Side-chain swaps in a nanobody against a bacterial DUF433 protein

A lone tryptophan sat on a helix at the binding site of the target, a bacterial DUF433 domain-containing protein. The site also included several arginines and a helical stretch bearing glutamates.

Target sequence: MATVTEIGSLISRRPDIRGGRPCIAGTGVSVRRIAQWHNMGLIPEEIVRKFGHLSLAQVHAALAYYHANQPEIDADLEAEAQETEALEQQHRR

Starting nanobody sequence: EVQLVESGGGLVQPGGSLRLSCAASGFTYSDDVDSWVRQAPGKGLEWIGRIRYSGDTLYNPSLESLVTISRDNSKNTLYLQMNSLRAEDTATYYCARQEDLGGSYFILGLDYWGQGTTVTVSS

Backbone model:
């Protein structure tokens, strides 16, 4: 019996993985990580090579999710950058 | 719960070597990596490198010749070996549990941190 992959099933949210952030299903790789490489100018084939264990279908699904939910993911990327900056402040003295 | 405790810091003369340890406890997700980062006084965080559970390492190119990351899985302990230390290597060194960024050197996705251990390189 053949199984058809529903494209939406390639992305999931689990409360115990990345704080419930959207991730490639079955992995800990978040959509925001894929979006970040995309925003740096990498094409999907190049992004696949960064992780080694992802398929092209998984990367495309993450990018599709990103473009469909761009304000959410962009806000998350910005919040992460601010958290990193705040952490750096703890040792300026 | 994941807990990380660094040790092995101290005063060392320029040109010297030091090995830092990071004792880890708690649950480990298979896609995370173990990383070392440092922060010199008055500076931002600098990513040193990371090791995957498989043993695969990636280093900051500017530090690659000076550092080696290893892991003893039987002791659940991460190590940072530093050689040919310079005054500019004076910093607080942290181990961290980090989201695998692929091939990135960025300080992102750091889910858990130790309290840090201080290394001072001075004559």
């Amino acid at each position: 019996m053949a199984t058809v992959t529903e494209i939406g099933s390639l992305i999931s949210r689990r409360p115990d993985i990345r704080g419930g952030r959207p991730c490639i299903a079955g992995t800990g790789v978040s959509v925001r990580r894929i979006a970040q490489w995309h925003n740096m100018g990498l094409i999907p084939e190049e992004i696949v090579r960064k992780f080694g264990h992802l398929s092209l279908a998984q990367v495309h699904a993450a990018l599709a999710y990103y473009h469909a939910n761009q304000p959410e993911i962009d806000a998350d990327l910005e919040a992460e950058a601010q958290e990193t900056e705040a952490l750096e402040q703890q040792h300026r003295r | 719960e994941v807990q990380l405790v660094e040790s092995g810091g101290g005063l060392v003369q320029p040109g010297g070597s030091l090995r830092l340890s990071c004792a880890a406890s708690g649950f480990t997700y298979s896609d995370d990596v173990d990383s070392w980062v440092r922060q010199a006084p008055g500076k931002g965080l600098e990513w040193i490198g990371r090791i995957r559970y498989s043993g695969d390492t990636l280093y900051n190119p500017s530090l690659e010749s000076l550092v080696t990351i290893s892991r003893d899985n039987s002791k659940n302990t991460l190590y940072l070996q530093m050689n040919s230390l310079r005054a500019e290597d004076t910093a607080t060194y942290y181990c961290a549990r980090q989201e695998d960024l692929g091939g990135s050197y960025f300080i992102l996705g750091l889910d858990y941190w130790g309290q840090g251990t201080t290394v001072t390189v001075s004559s």

All structures and binding outcomes here were computed, and none was measured. Residues are numbered sequentially along each chain, without an antibody numbering scheme.

In the starting model, the binder's CDR3 loop reached that tryptophan, W37, along with target R33, E80 and T84. Binder D32, E99 and D111 formed salt bridges with target R18. Each candidate was built on the working design, meaning the best one so far.

1. Swapping in D32A and G103S left the nanobody a far weaker predicted binder. In CDR1, D32 had paired with target R18, while G103 in CDR3 had only grazed target W37 and K50. The candidate could not be placed reliably, so either the lost charge or the added side chain might have been responsible. The start remained the working design.

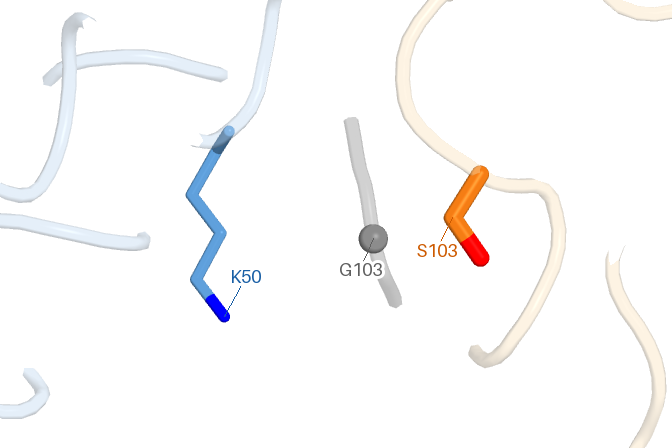
G103S is overlaid on the earlier pose near target K50, with the old residue in gray, the new in orange and the target in blue. Throughout, dashed lines are the polar contacts of just the one model drawn; the text counts only contacts that most of the models share.

2. With F106S and I107V engineered into CDR3, the nanobody became a far tighter partner in the model. F106 had rested against target M40, whereas S106 only brushed target T84 and E88. Packing at position 107 moved from target T84 to E88. Framework L45 gained a backbone hydrogen bond with target L87, and binder E99 lost its salt bridge to target R32. Smaller side chains may have let the binder settle against the helix, though this candidate could not separate their effects. Both were carried forward.

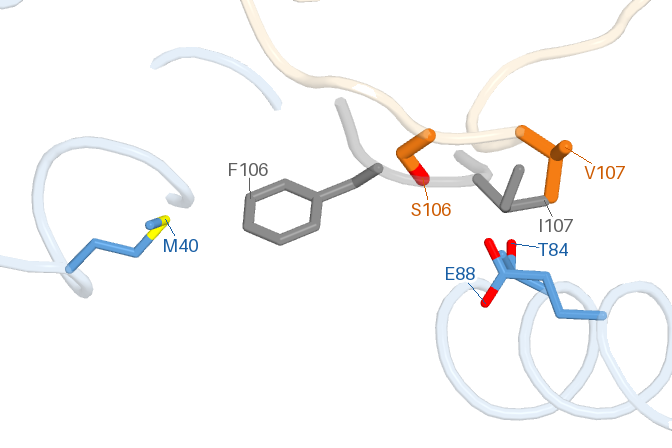
F106S and I107V are shown with target M40, T84 and E88.

3. D32N with G102L amounted to a large downgrade in predicted binding. Asparagine removed the charge that binder D32 had offered target R18, and leucine added bulk where CDR3 had skimmed target W37, K50 and F51. No dependable pose emerged to tell these effects apart, and both swaps were dropped.

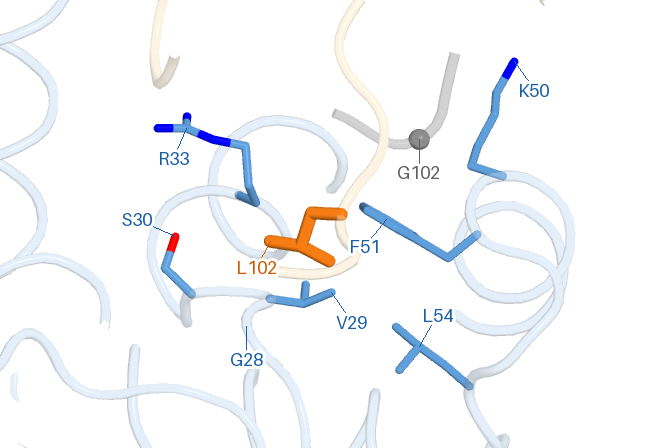
G102L is overlaid on the earlier pose among target residues including V29, R33, K50 and F51.

4. From what the model said, E99D likely diminished binding greatly. In CDR3, E99 had formed salt bridges with target R18 and R33 and hydrogen bonds with target S30, including its backbone. Aspartate kept the charge but was one carbon shorter, perhaps too short to reach all these partners. The candidate's placement was uncertain, and E99 stayed.

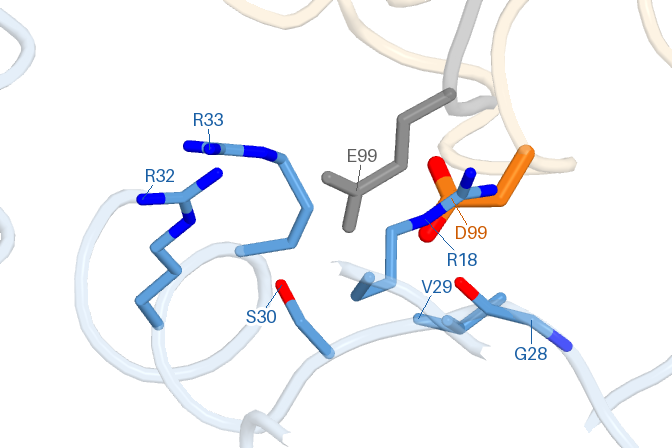
E99D is overlaid on the earlier pose near target R18, S30, R32 and R33.

5. In the prediction, R52P appeared to compromise binding. The CDR2 arginine had donated a hydrogen bond to the backbone of target K50. Proline, which cannot donate one, made no lasting contact, and the backbone bond between binder L45 and target L87 also vanished. That second loss suggested a wider shift in fit. R52 was retained.

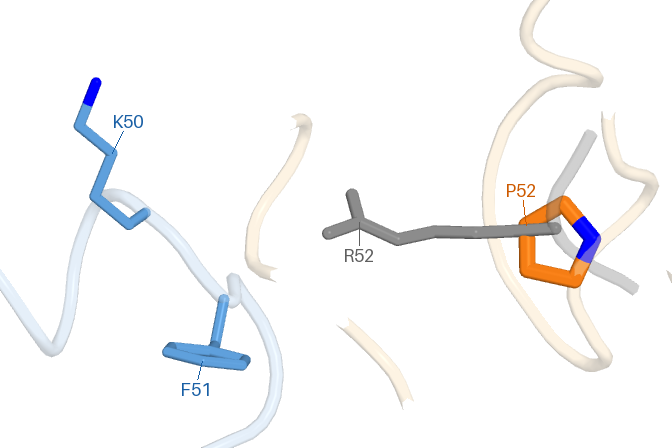
R52P is shown with target K50 and F51.

6. The D32T candidate was predicted to bind far more loosely than the working design. Threonine offered a hydroxyl but no charge to replace the salt bridge with target R18, and the model found no convincing arrangement. Made alone, this swap suggested that the CDR1 aspartate mattered in its own right. It was not kept.

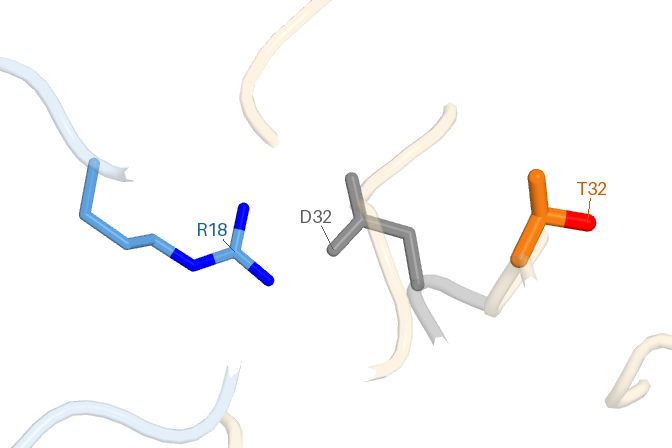
D32T is overlaid on the earlier pose beside target R18.

7. Swapping in L108R made the nanobody a stronger predicted binder. The CDR3 leucine had lain against target E80 and T84. Arginine preserved that packing and added a salt bridge to E80, a plausible source of the gain, since its long stem can pack while its tip pairs with an acid. Meanwhile, binder Y29 traded contact with target T27 for a hydrogen bond to the backbone of target D16. R108 joined the working design.

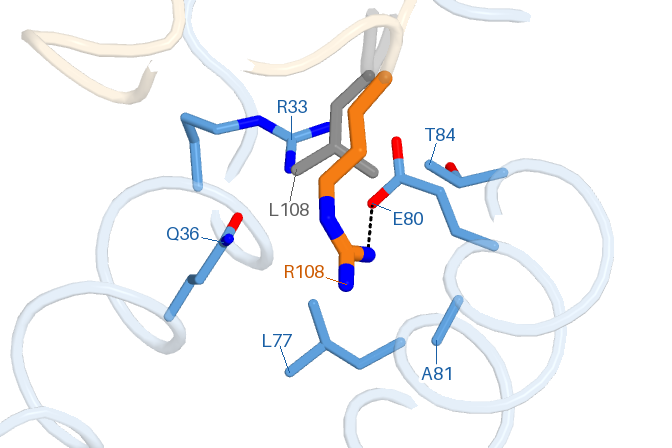
L108R is shown with target residues including R33, E80, A81 and T84.

8. With V107I built in, the nanobody was expected to be a far looser partner. The CDR3 valine had nestled against target L87 and E88, and restoring isoleucine left no trustworthy pose. One extra carbon may have been too much for this spot, which suggested that valine had contributed to the gain in candidate 2. V107 stayed.

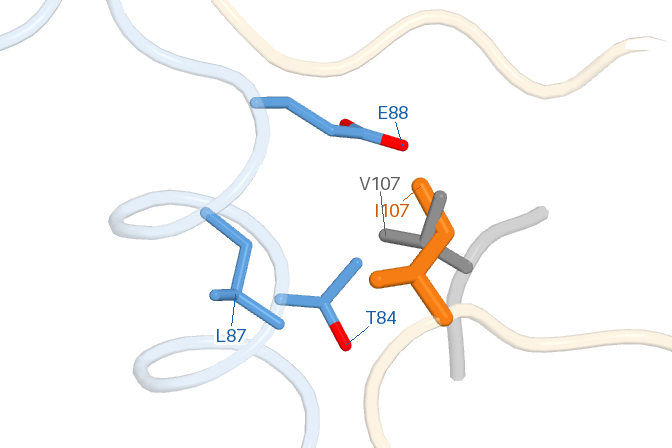
V107I is overlaid on the earlier pose near target T84, L87 and E88.

9. Y29W counted as an upgrade to modelled binding. The CDR1 tyrosine had touched target I17 and hydrogen-bonded to the backbone of target D16. Tryptophan gave up that bond but spread across target I17, G26 and T27. Its broader ring seemed to cover these loop residues well enough to offset the further loss of a hydrogen bond between the backbone of binder G42 and target Q90. W29 was carried forward.

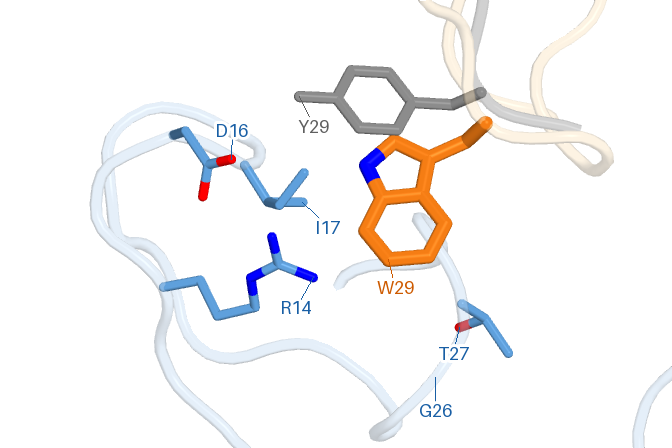
Y29W is shown with target R14, D16, I17, G26 and T27.

10. According to the model, L101V likely weakened binding sharply. Like leucine, valine at this CDR3 position met target R33 and kept a backbone hydrogen bond to target W37. However, binder E99 lost its links to target R18 and the S30 backbone, pairing with target R32 and approaching the like-charged target E80. Binder R108 also lost contact with target T84, though binder D31 gained packing against target G28. The shorter side chain may have disturbed the surrounding charge network, and it was rejected.

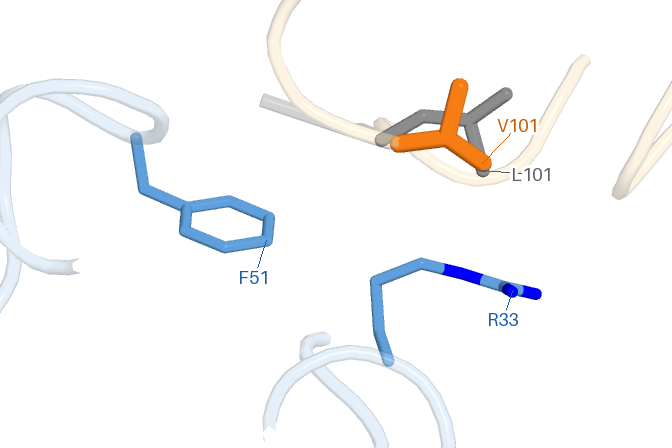
L101V is shown with target R33 and F51.

11. By the computed estimate, D32G appeared to impair binding severely. Glycine removed the side chain that had paired with target R18, and the complex could not be modelled with confidence. As with threonine, the missing negative charge was the simplest explanation, although added flexibility could have contributed. D32 remained.

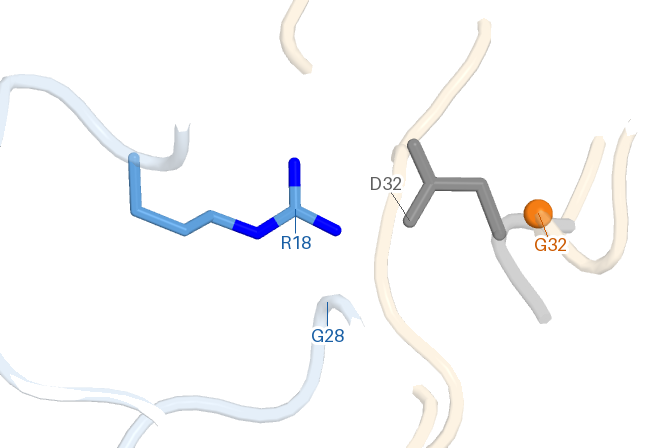
D32G is overlaid on the earlier pose near target R18 and G28.

12. V107I, now tried with W29 present, came out far looser than the working design in the prediction. Where valine had met target L87 and E88, isoleucine held no consistent contact, and neighboring binder R108 lost its salt bridge to target E80. The larger residue may have unseated this part of CDR3, so valine again stayed.

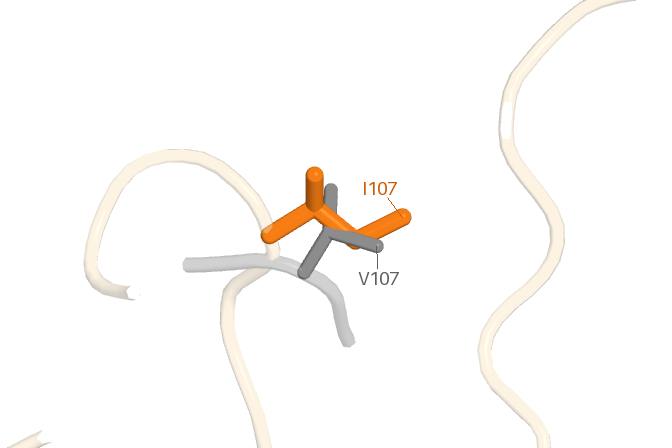
V107I is shown with the old binder overlaid on the new pose and no target residue near enough to draw.

13. Swapping in L101F left a far weaker binder in the model. Phenylalanine preserved the packing against target R33 and the backbone bond to target W37, but the salt bridge from binder R108 to target E80 disappeared. As with valine, a different shape at position 101 seemed to cost contacts elsewhere. Leucine was kept.

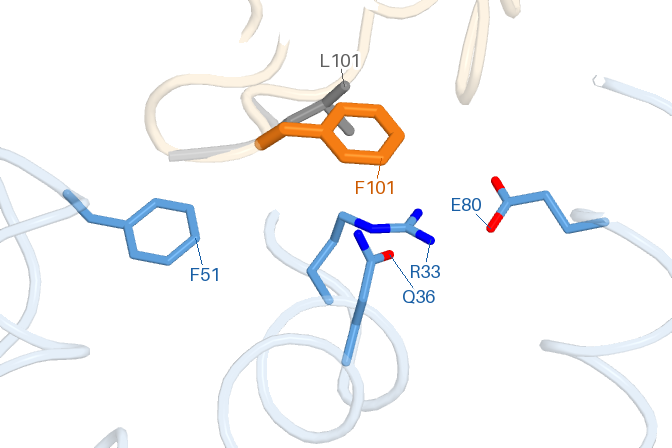
L101F is shown with target R33, Q36, F51 and E80.

14. Once G102Q was introduced, the nanobody was a far looser predicted partner. Glycine had only lightly touched target W37, K50 and F51, yet its replacement left the pose unresolved. CDR3 may have needed glycine's small size or backbone freedom here, which would also fit the earlier candidate containing G102L. The swap was discarded.

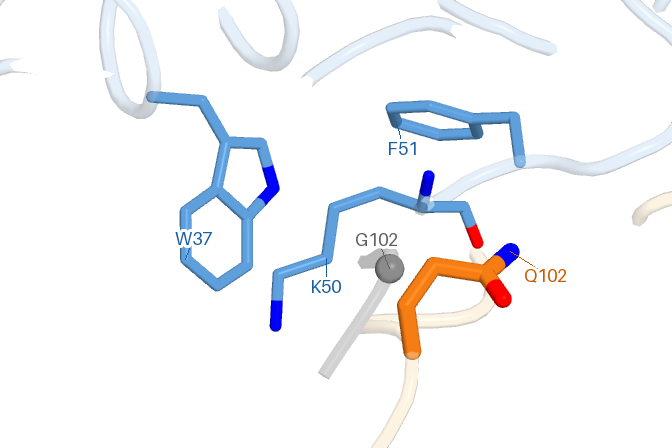
G102Q is shown with target W37, K50 and F51.

15. D31H was a steep downgrade to computed binding. The CDR1 aspartate had hydrogen-bonded to target H53 and the backbone of target G28. Histidine still lay against target T27 and H53, but exchanged those bonds for one to the backbone of target G26. A compact hydrogen-bond acceptor apparently suited these loops better, and D31 stayed.

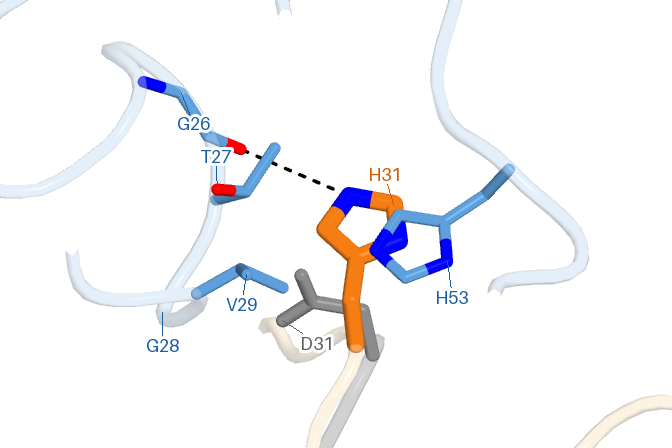
D31H is shown with target G26, T27, G28, V29 and H53.

16. The model indicated that E99D, repeated with R108 and W29 in place, likely reduced binding greatly. Glutamate had again linked target R18, S30 and R33, while aspartate again gave no reliable complex. The gains elsewhere did not seem to make up for its shorter reach, and the working design was unchanged.

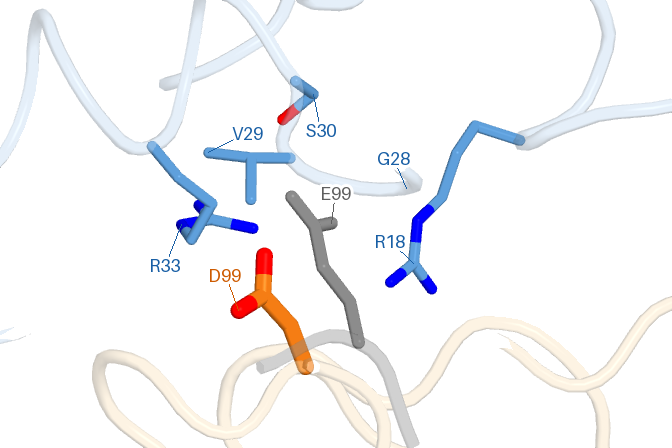
E99D is overlaid on the earlier pose near target R18, G28, V29, S30 and R33.

17. Together, G103I and S106Y appeared to compromise predicted binding heavily. Binder G103 had made only glancing contact with target W37, as had binder S106 with target T84. Bulkier residues may have crowded or reshaped CDR3, but with two swaps and no secure pose, neither could be singled out. Both were dropped.

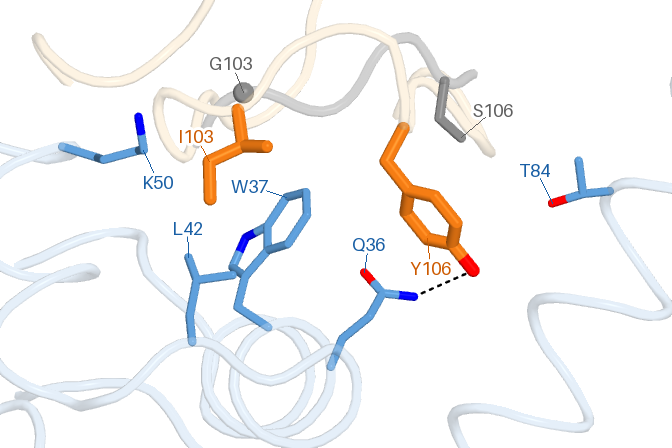
G103I and S106Y are overlaid on the earlier pose near target Q36, W37, L42, K50 and T84.

18. The candidate carrying D31S and E99D was modelled as far looser than the working design. The swaps altered both the CDR1 contact with target T27, G28 and H53 and the CDR3 contact with target R18, S30 and R33, leaving the placement uncertain. Because E99D alone had been so costly, the effect of D31S could not be judged. Neither was adopted.

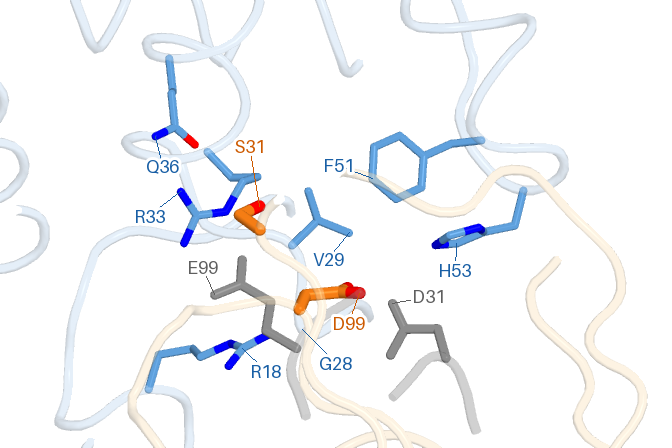
D31S and E99D are overlaid on the earlier pose among target residues including R18, G28, R33 and H53.

19. Swapping in L101Y and S104D produced a far weaker predicted binder. Tyrosine kept leucine's contacts with target R33 and W37 and added a hydrogen bond to target Q36, while position 104 lost its faint touch on W37. These contacts did not explain so large a drop. Both swaps were set aside.

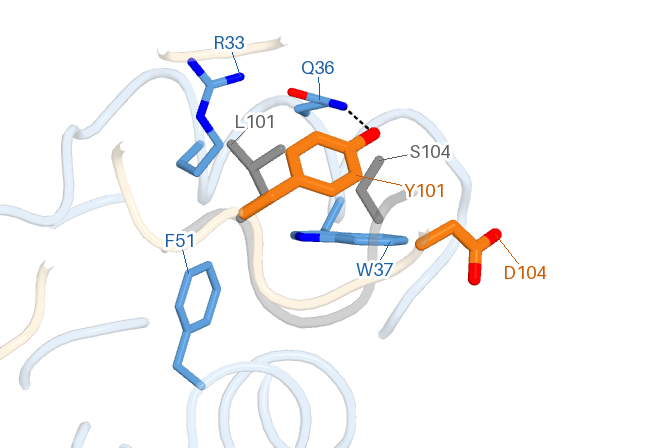
L101Y and S104D are shown with target R33, Q36, W37 and F51.

The best design overall was candidate 9, which carried Y29W, F106S, I107V and L108R. It was predicted to bind far better than the start, with a confidently modelled interface.

Final nanobody sequence: EVQLVESGGGLVQPGGSLRLSCAASGFTWSDDVDSWVRQAPGKGLEWIGRIRYSGDTLYNPSLESLVTISRDNSKNTLYLQMNSLRAEDTATYYCARQEDLGGSYSVRGLDYWGQGTTVTVSS

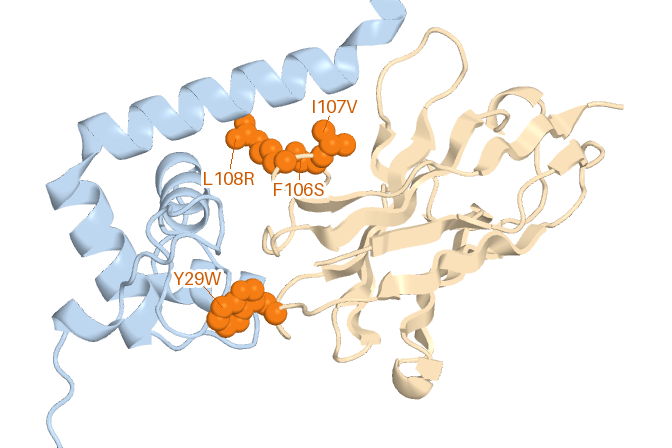
The final complex is shown with the target in pale blue, the binder in pale orange and the side chains that differ from the start as orange spheres.

The predictions favored a binder that met target R18 with acids at positions 32, 99 and 111, including a full-length glutamate at 99 that also reached target S30 and R33. Along the target helix from E80 to E88, they favored arginine at binder position 108 and a compact valine at 107, accompanied by S106 and supported by framework L45. Against the target's loops, they preferred a broad tryptophan at 29 and a hydrogen-bonding aspartate at 31. Leucine suited binder position 101 beside target R33, and arginine suited position 52 beside the target K50 backbone. The changes to avoid in the binder were removing the charge at 32, shortening 99, enlarging 107, reshaping 101, and placing histidine at 31 or proline at 52. The models also favored keeping glycine at 102 and, less certainly, at 103, where CDR3 passed the target's tryptophan.